# Side-chain swaps in a minibinder against a DUF4166 protein

The target was a DUF4166 domain-containing protein from Marinicauda pacifica.

Target sequence: MTGHTPVYQRVLGEDWLRLPEVTRQLHSPAPVSVFEGTADIEGAEHPLATLIAGRAGLPQSGAGVPALIRVSMDGDTEIITRDYGGTVFETRQSAVSTPRGMRLREQVGSVVFTLRLEAGPHGLDFHQENATVMGVPLPGFLRPILHARERADAGEHLFEVEVALPGLGRLVRYRGRLRPSGTGPVLPRSDEMKSPV

Starting binder sequence: LFNLFDFKYFFGKDRKKYYKNILKDIDEIFDALAKYYAEDDDEEDDDEKEEKIEMLKYYKKKIKKAFKKLFKKKAKKQ

In silico complex, binder last:
């Protein structure tokens, strides 16, 4: 027995059991969890936000793009590979103890977010408390604003993430619907009357 | 293209090119932010505007220095 506990379970404690089953499945790699589906991506509108999003490698606008999410473990760290329409990026997530309680640390390249998780039967909310670049804490007017939530519907995983900068608005927003790999994310079965709503 | 989100390339055979691109991207982002705040008509207090511009210079320098340390550290290990 490796004794490894899911990172999200370490952050949430007993609240982990309040999450929808599909959400726990995504965050319980054994040894990997693979979900696939579609996403809608909205890019930046402000010209400076567009410049920043481009230099940061954030995805551009796209409707109904394929989404593939792979979650695995590297020691006590979750590795999440995110593929949205061919734009691939990786994040690393771990549980960290702070004076205010357990938090999710998410590293995206040189950027590290510290997130408080809030769980309930409806799903999961992510509340950013801090952001650093290369270990340098960012002041409020430079700090990216991250809003994220995960939900469940009819056994499928729903997600929405928005990243913005103060004064410049949205850098990117993406939202989507995922299912465990092996059912095909967007291929309707021969029974069309069960089409997704 | 290499970017801030794709940190893994910093440790590969293209690491020098990636390092140069990151420094360039940091310059472009921070210089554009400094220009934006210098031209922001909603900032009625010149002292507040000046503080933000000075903070932009400070954090740009500090972040670039951190990337330089990482680049030098990787070279010593290789």
């Amino acid at each position: 027995m490796t004794g490894h506990t899911p990172v999200y379970q370490r952050v949430l404690g007993e609240d982990w059991l309040r999450l929808p089953e599909v959400t726990r499945q995504l965050h319980s790699p054994a040894p990997v969890s693979v979900f696939e589906g579609t996403a809608d991506i909205e890019g930046a509108e402000h010209p400076l936000a567009t410049l920043i999003a481009g230099r940061a490698g954030l995805p551009q606008s796209g409707a109904g793009v394929p989404a593939l999410i792979r979650v695995s473990m590297d020691g006590d760290t979750e590795i999440i590979t995110r593929d949205y329409g061919g734009t691939v990026f990786e994040t690393r997530q771990s549980a960290v103890s702070t004076p205010r309680g357990m938090r999710l640390r998410e590293q995206v390249g040189s950027v590290v977010f510290t997130l408080r998780l809030e769980a309930g039967p409806h799903g999961l909310d992510f509340h950013q408390e801090n952001a650093t670049v290369m270990g340098v804490p960012l002041p409020g007017f430079l700090r990216p604003i991250l809003h994220a939530r995960e939900r469940a519907d009819a056994g499928e995983h729903l997600f929405e993430v928005e990243v913005a900068l103060p004064g410049l608005g949205r850098l990117v927003r993406y939202r989507g619907r995922l299912r465990p790999s092996g059912t095909g994310p967007v291929l309707p079965r021969s029974d069309e009357m069960k089409s997704p709503v | 293209l290499f970017n801030l989100f794709d940190f893994k390339y910093f440790f590969g055979k293209d690491r020098k090119k990636y390092y140069k691109n990151i420094l360039k991207d940091i310059d472009e982002i921070f210089d554009a932010l400094a220009k934006y705040y210098a031209e922001d008509d909603d900032e009625e207090d010149d002292d507040e505007k000046e503080e933000k511009i000075e903070m932009l210079k400070y954090y740009k320098k500090k972040i670039k220095k951190a990337f330089k340390k990482l680049f030098k550290k990787k070279a010593k290990k290789q």

None of these binders was made or assayed; all structures and binding effects are computed predictions.

## Candidate 1

The predicted affinity of Ile29Arg + Leu56Ile came out far behind that of the reference, the starting design. In the reference, Ile29 on the binder's second helix lay against target Ile52 and Arg55, while Leu56 on its third helix met target Phe141 and Leu142. The variant could not be placed reliably. An arginine beside the target's own could be repelled, but either swap might have been responsible.

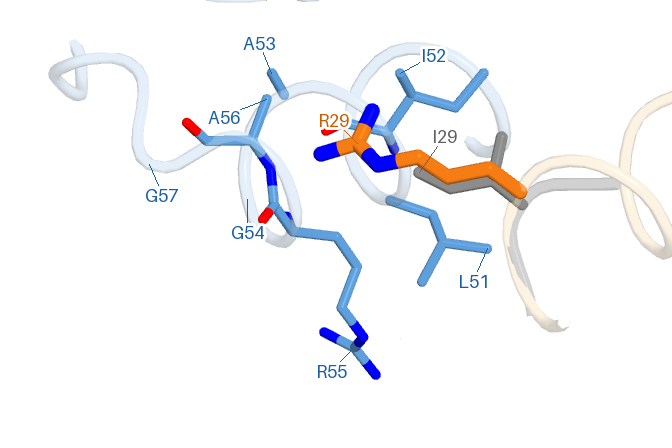
Ile29Arg overlaid on the reference pose near target Ile52 and Arg55, with the old side chain gray, the new one orange and target residues blue. The close-ups each come from a single predicted structure, whose polar contacts are dashed; some don't hold up in repeat predictions, and the text doesn't count them.

## Candidate 2

With Ile29Glu + Leu56Ala, predicted affinity fell steeply, and again no dependable binding mode emerged. Glutamate might have paired with target Arg55, but binder Asp25 and Glu28 already did so. Both swaps took away hydrophobic surface, which probably mattered more than an added charge.

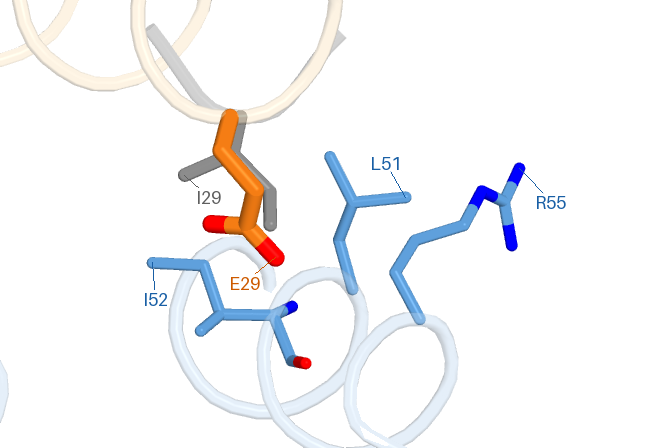
Ile29Glu overlaid on the reference pose near target Leu51, Ile52 and Arg55.

## Candidate 3

Benchmarked against the reference, Tyr37Ile + Lys62Tyr + Ile63Val ranked far lower for predicted binding. Binder Tyr37 had contacted target Phe141; on the third helix, Lys62 had met target Val136, and Ile63 both Val133 and Val136. Losing a ring and shortening the isoleucine may have loosened both patches, though the variant's placement was too uncertain to tell.

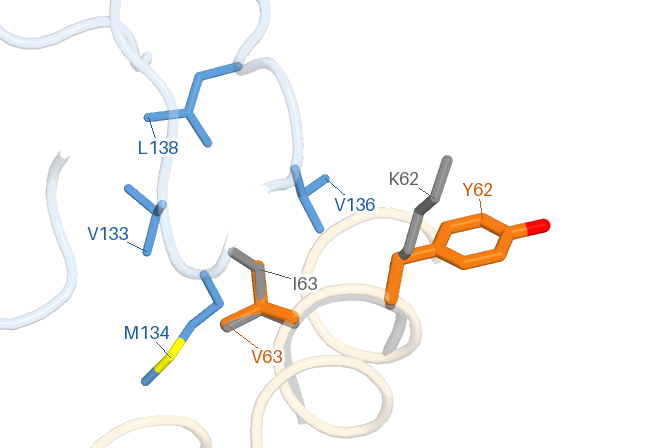
Ile63Val and Lys62Tyr near target Val133, Met134 and Val136.

## Candidate 4

The computed verdict on Tyr37Ala + Leu56Lys was much weaker binding. Both original side chains had rested against target Phe141, and the variant found no convincing position. Trimming one to a methyl group and charging the other plausibly deprived that ring of its nonpolar cover.

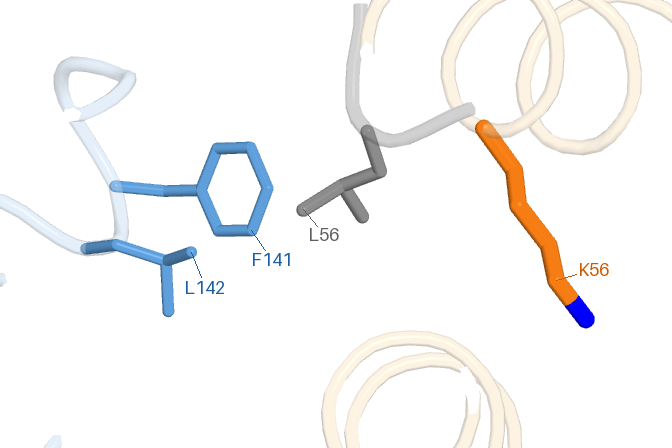
Leu56Lys beside target Phe141 and Leu142.

## Candidate 5

Set against the reference, Ile29Glu + Leu56Ile came out far behind in modelled affinity. Its binding mode was unresolved, as in candidate 2, so keeping a large hydrophobe opposite target Phe141 and Leu142 was not enough. Glutamate may have suited target Ile52 poorly, or isoleucine's branching near the backbone may have fitted worse than leucine.

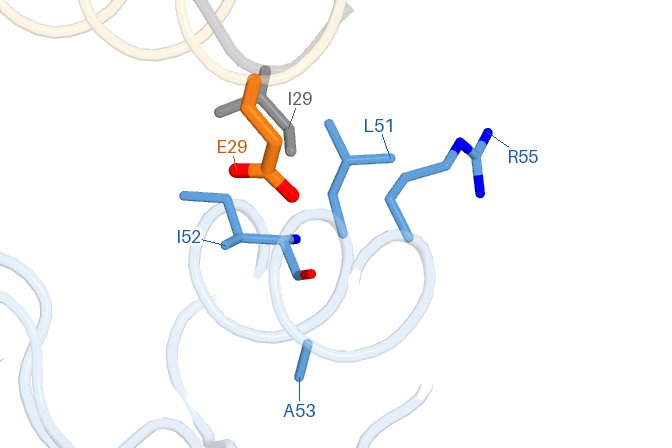
Ile29Glu overlaid on the reference pose beside target Ile52 and Arg55.

## Candidate 6

Where Leu4Phe + Leu56Lys was introduced, expected affinity dropped sharply, leaving no trustworthy model of the complex. Leu4, in the binder's N-terminal loop, had made a backbone hydrogen bond with target Ser110, which phenylalanine could in principle also make. That left the charge at binder position 56 the likelier culprit, although it was never tried alone.

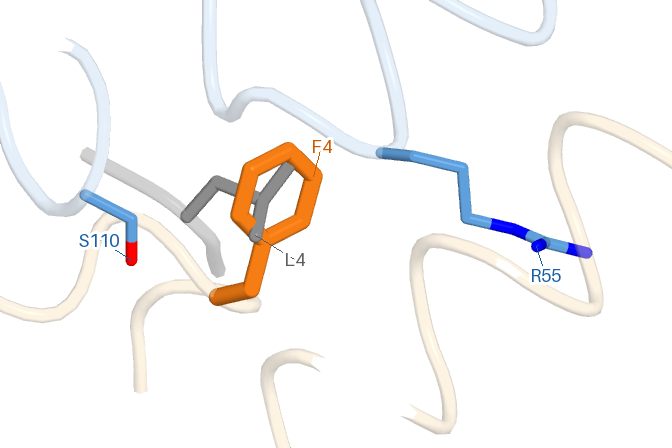
Leu4Phe near target Arg55 and Ser110.

## Candidate 7

Tyr36Trp + Tyr59Thr ranked about level with the reference for predicted binding. Tyr36, on the binder's second helix, had contacted target His46, Leu48 and Leu168 and hydrogen-bonded to the Gly167 backbone. Tryptophan lost that bond and His46 but lay over Leu48, Gly167 and Leu168. On the third helix, Tyr59 had covered target Val136, Pro139 and Leu142, whereas threonine only grazed Val136, Leu138 and Pro139. Either both swaps were tolerated or one offset the other; neither was kept.

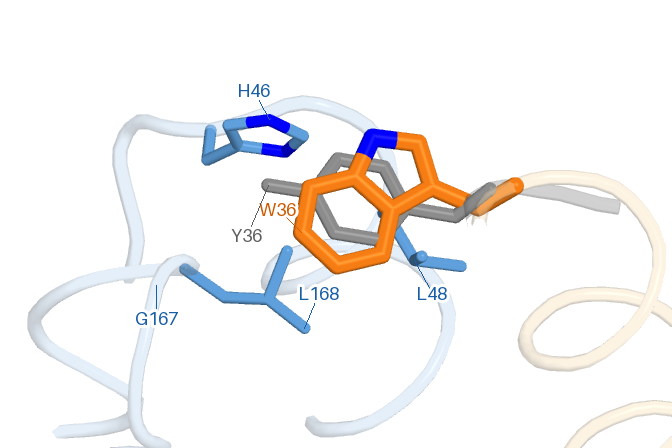
Tyr36Trp among target His46, Leu48, Gly167 and Leu168.

## Candidate 8

For Phe2Leu + Asn3Phe + Met55Ile, the predicted verdict was improved binding. Binder Asn3 had touched target Ala56 and Gly57. Phenylalanine instead settled into a hydrophobic pocket of target Ala56, Leu58, Val108, Val111 and Phe113, with a backbone hydrogen bond to Ala56. Where binder Phe2 had lacked a consistent contact, the Leu2 backbone bonded to target Ala56 and Ser110.

The surrounding loop rearranged. Binder Leu1 gained a backbone bond with target Arg55, Leu4 traded its Ser110 bond for contact with target Gly57, and Phe5 left target Leu58 and Val108 for Gly109. On the third helix, Ile55 kept methionine's contact with target Phe141 but lost Pro139. The filled pocket and anchored backbone seemed the best explanation, though no swap was isolated. All three were carried forward as the new reference.

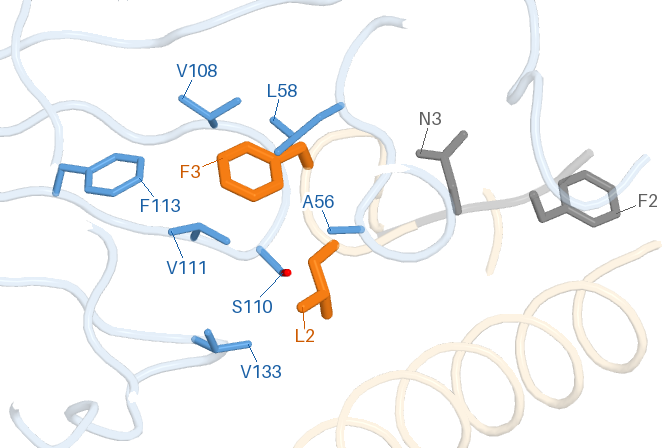
Asn3Phe and Phe2Leu, with the old binder overlaid on the new pose, near target Ala56, Leu58, Val108, Ser110, Val111 and Phe113.

## Candidate 9

The modelled affinity of Leu2Phe + Tyr36Val came out far behind the new reference. The binder shifted, and the restored Phe2 merely brushed target Val108, without leucine's backbone bonds. Binder Phe3 lost target Leu58, Val111 and its bond to Ala56. Val36 retained only target Leu168, while binder Ala32 and Leu33 picked up Leu48. The pocket contacts thus appeared to depend on more than having phenylalanine at position 3.

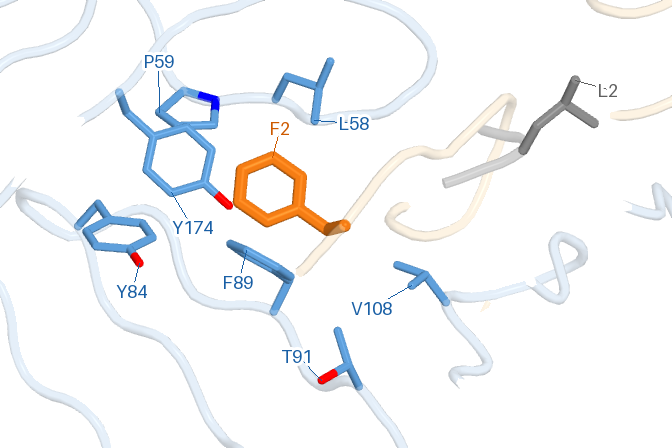
Leu2Phe, with the old binder overlaid on the new pose, near target Leu58, Phe89 and Val108.

## Candidate 10

With Leu2Ile + Phe3Val + Phe67Tyr, predicted affinity fell a long way. In a displaced pose, binder Ile2 touched target Phe113 but lacked the backbone bonds, and Val3 reached only Val108, presumably being too small for the pocket. Phe67 on the third helix had contacted target Ser110 and Met134; tyrosine kept Met134 and hydrogen-bonded to Ser110. Neither this nor new bonds from binder Asp6 and Phe7 to target Ser110 and Ala56, respectively, compensated.

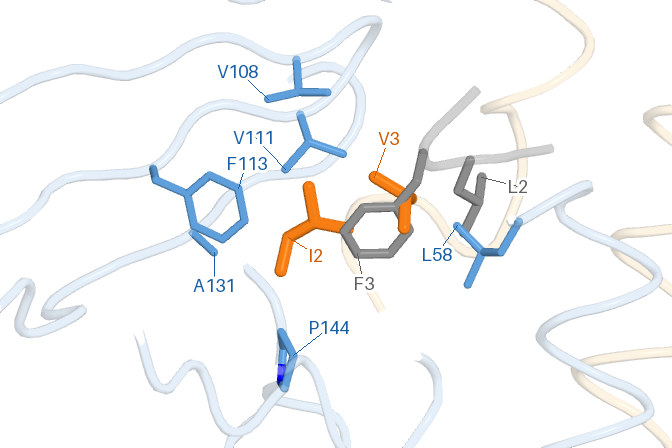
Leu2Ile and Phe3Val, with the old binder overlaid on the new pose, near target Leu58, Val108, Val111 and Phe113.

## Candidate 11

Measured against the reference's prediction, Tyr36Phe + Lys52Glu ranked lower for computed binding. Binder Phe36 kept target Leu48, Gly167 and Leu168 and added His46, but had no hydroxyl for the Gly167 backbone. On the third helix, Lys52 had leaned on target Phe141, which the shorter glutamate hardly reached. Since candidate 7 had lost the same hydrogen bond without a net penalty, the weakened Phe141 contact may well have contributed.

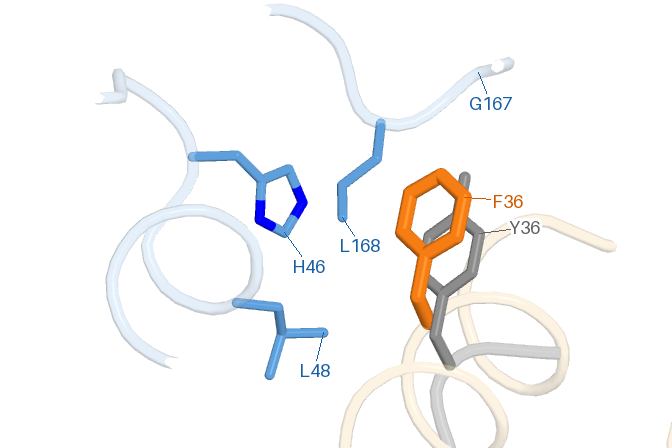
Tyr36Phe among target His46, Leu48, Gly167 and Leu168.

## Candidate 12

The computed verdict on Glu28Gln + Ile29Met + Tyr36Glu was weaker binding. Neutralizing binder Glu28 removed its salt bridge with target Arg55, leaving glancing contacts there and at Leu51. Met29 held target Ile52 and Arg55 but lost Ala56. Glu36 kept only target Leu48, giving up Leu168 and the Gly167 bond. Each swap shed something along the second helix, so the cost could not be assigned to one.

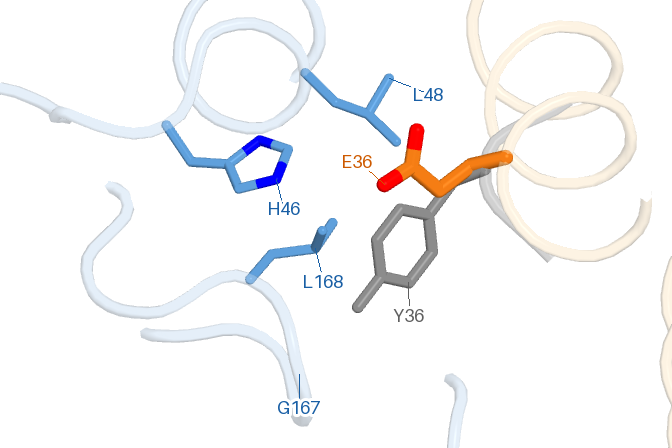
Tyr36Glu near target His46, Leu48, Gly167 and Leu168.

## Candidate 13

In predicted affinity, Leu1Tyr + Tyr59Lys + Ile63Thr came out far behind the reference, and its position on the target was indeterminate. Binder Leu1 had bonded to target Arg55 through its backbone, while Tyr59 and Ile63 together covered target Val133, Val136 and Pro139. Putting charged and polar groups on that greasy surface was a plausible cause. Ile63 had also been shortened in candidate 3, whereas Tyr59 had been replaced without net loss in candidate 7.

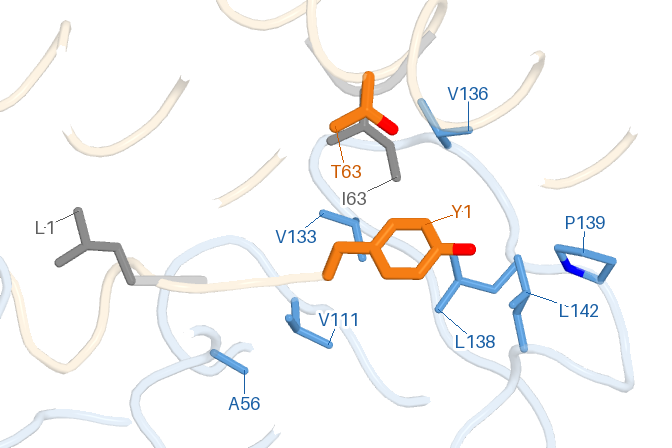
Leu1Tyr and Ile63Thr overlaid on the reference pose near target Ala56, Val111, Val133 and Val136.

## Candidate 14

Where Leu2Met + Phe3Val + Phe67Trp was made, expected affinity plunged. The binder moved, and its first three residues lost their backbone bonds. Met2 only skimmed target Gly57, Leu58 and Phe89, and Val3 left the pocket for a faint contact with target Arg55. Trp67 kept target Met134 but lost Ser110. The parallel with candidate 10 pointed to the shared Phe3Val, although both also altered binder positions 2 and 67.

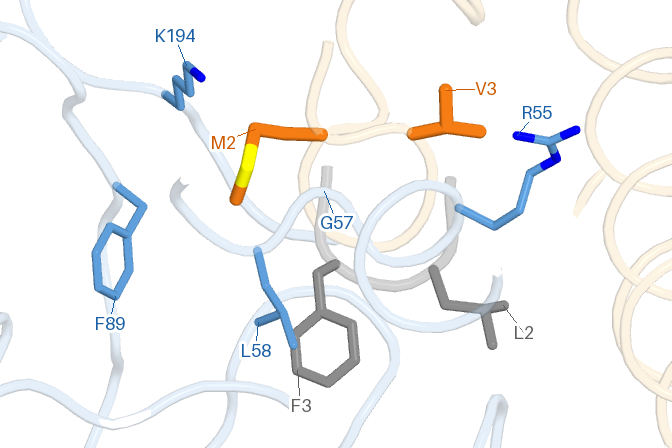
Leu2Met and Phe3Val, with the old binder overlaid on the new pose, near target Arg55, Gly57, Leu58 and Phe89.

## Candidate 15

Benchmarked against the reference, Leu4Asn + Tyr37His ranked higher for predicted binding. Binder Asn4 touched target Gly57 as leucine had, and His37 kept a ring against target Phe141. Elsewhere, binder Phe3 gained target Pro144, and Lys35 gained target Leu48. The swapped residues' unchanged partners did not explain the gain, though a slightly better seating of Phe3 may have helped. Both swaps were kept.

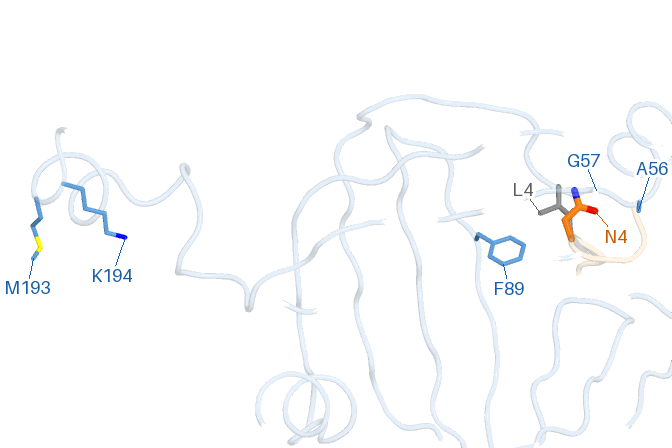
Leu4Asn near target Ala56, Gly57 and Phe89.

## The final design and what the target favors

Candidate 15 was the best overall, with a confidently modelled interface and far better predicted binding than the start. It carried Phe2Leu + Asn3Phe + Leu4Asn + Tyr37His + Met55Ile.

Final binder sequence: LLFNFDFKYFFGKDRKKYYKNILKDIDEIFDALAKYHAEDDDEEDDDEKEEKIEILKYYKKKIKKAFKKLFKKKAKKQ

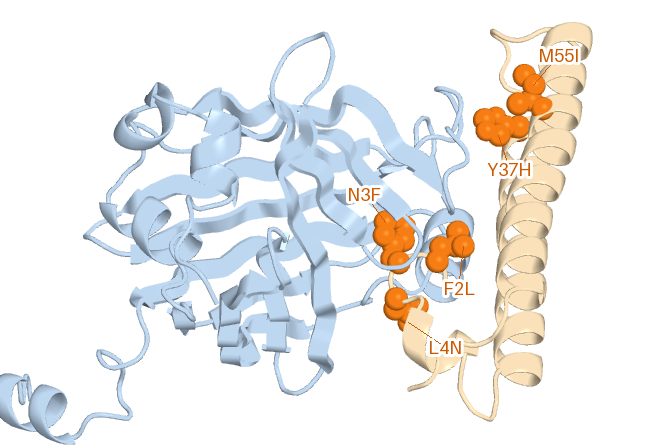
The final complex, with the target pale blue, the binder pale orange and side chains that differ from the start as orange spheres.

Because swaps always came in groups, the preferences at single positions remain inferences. The predictions favored an N-terminal loop held by backbone bonds to target Arg55, Ala56 and Ser110, with leucine at binder position 2 and a large aromatic at 3 filling the pocket around target Leu58, Val108, Val111 and Phe113. Position 4 could be polar.

On the binder's second helix, they favored an acid at 28 for target Arg55, isoleucine at 29 for target Ile52, tyrosine or possibly tryptophan at 36 for target Leu48 and Leu168, and a ring at 37 for target Phe141. On the third, they favored keeping Lys52 and Leu56 against target Phe141, Ile63 against target Val133 and Val136, and Phe67 against target Met134. They disfavored designs that shrank binder residues 3, 36 or 63, replaced Leu2 or Leu56, or put a charge at 29, 36 or 59.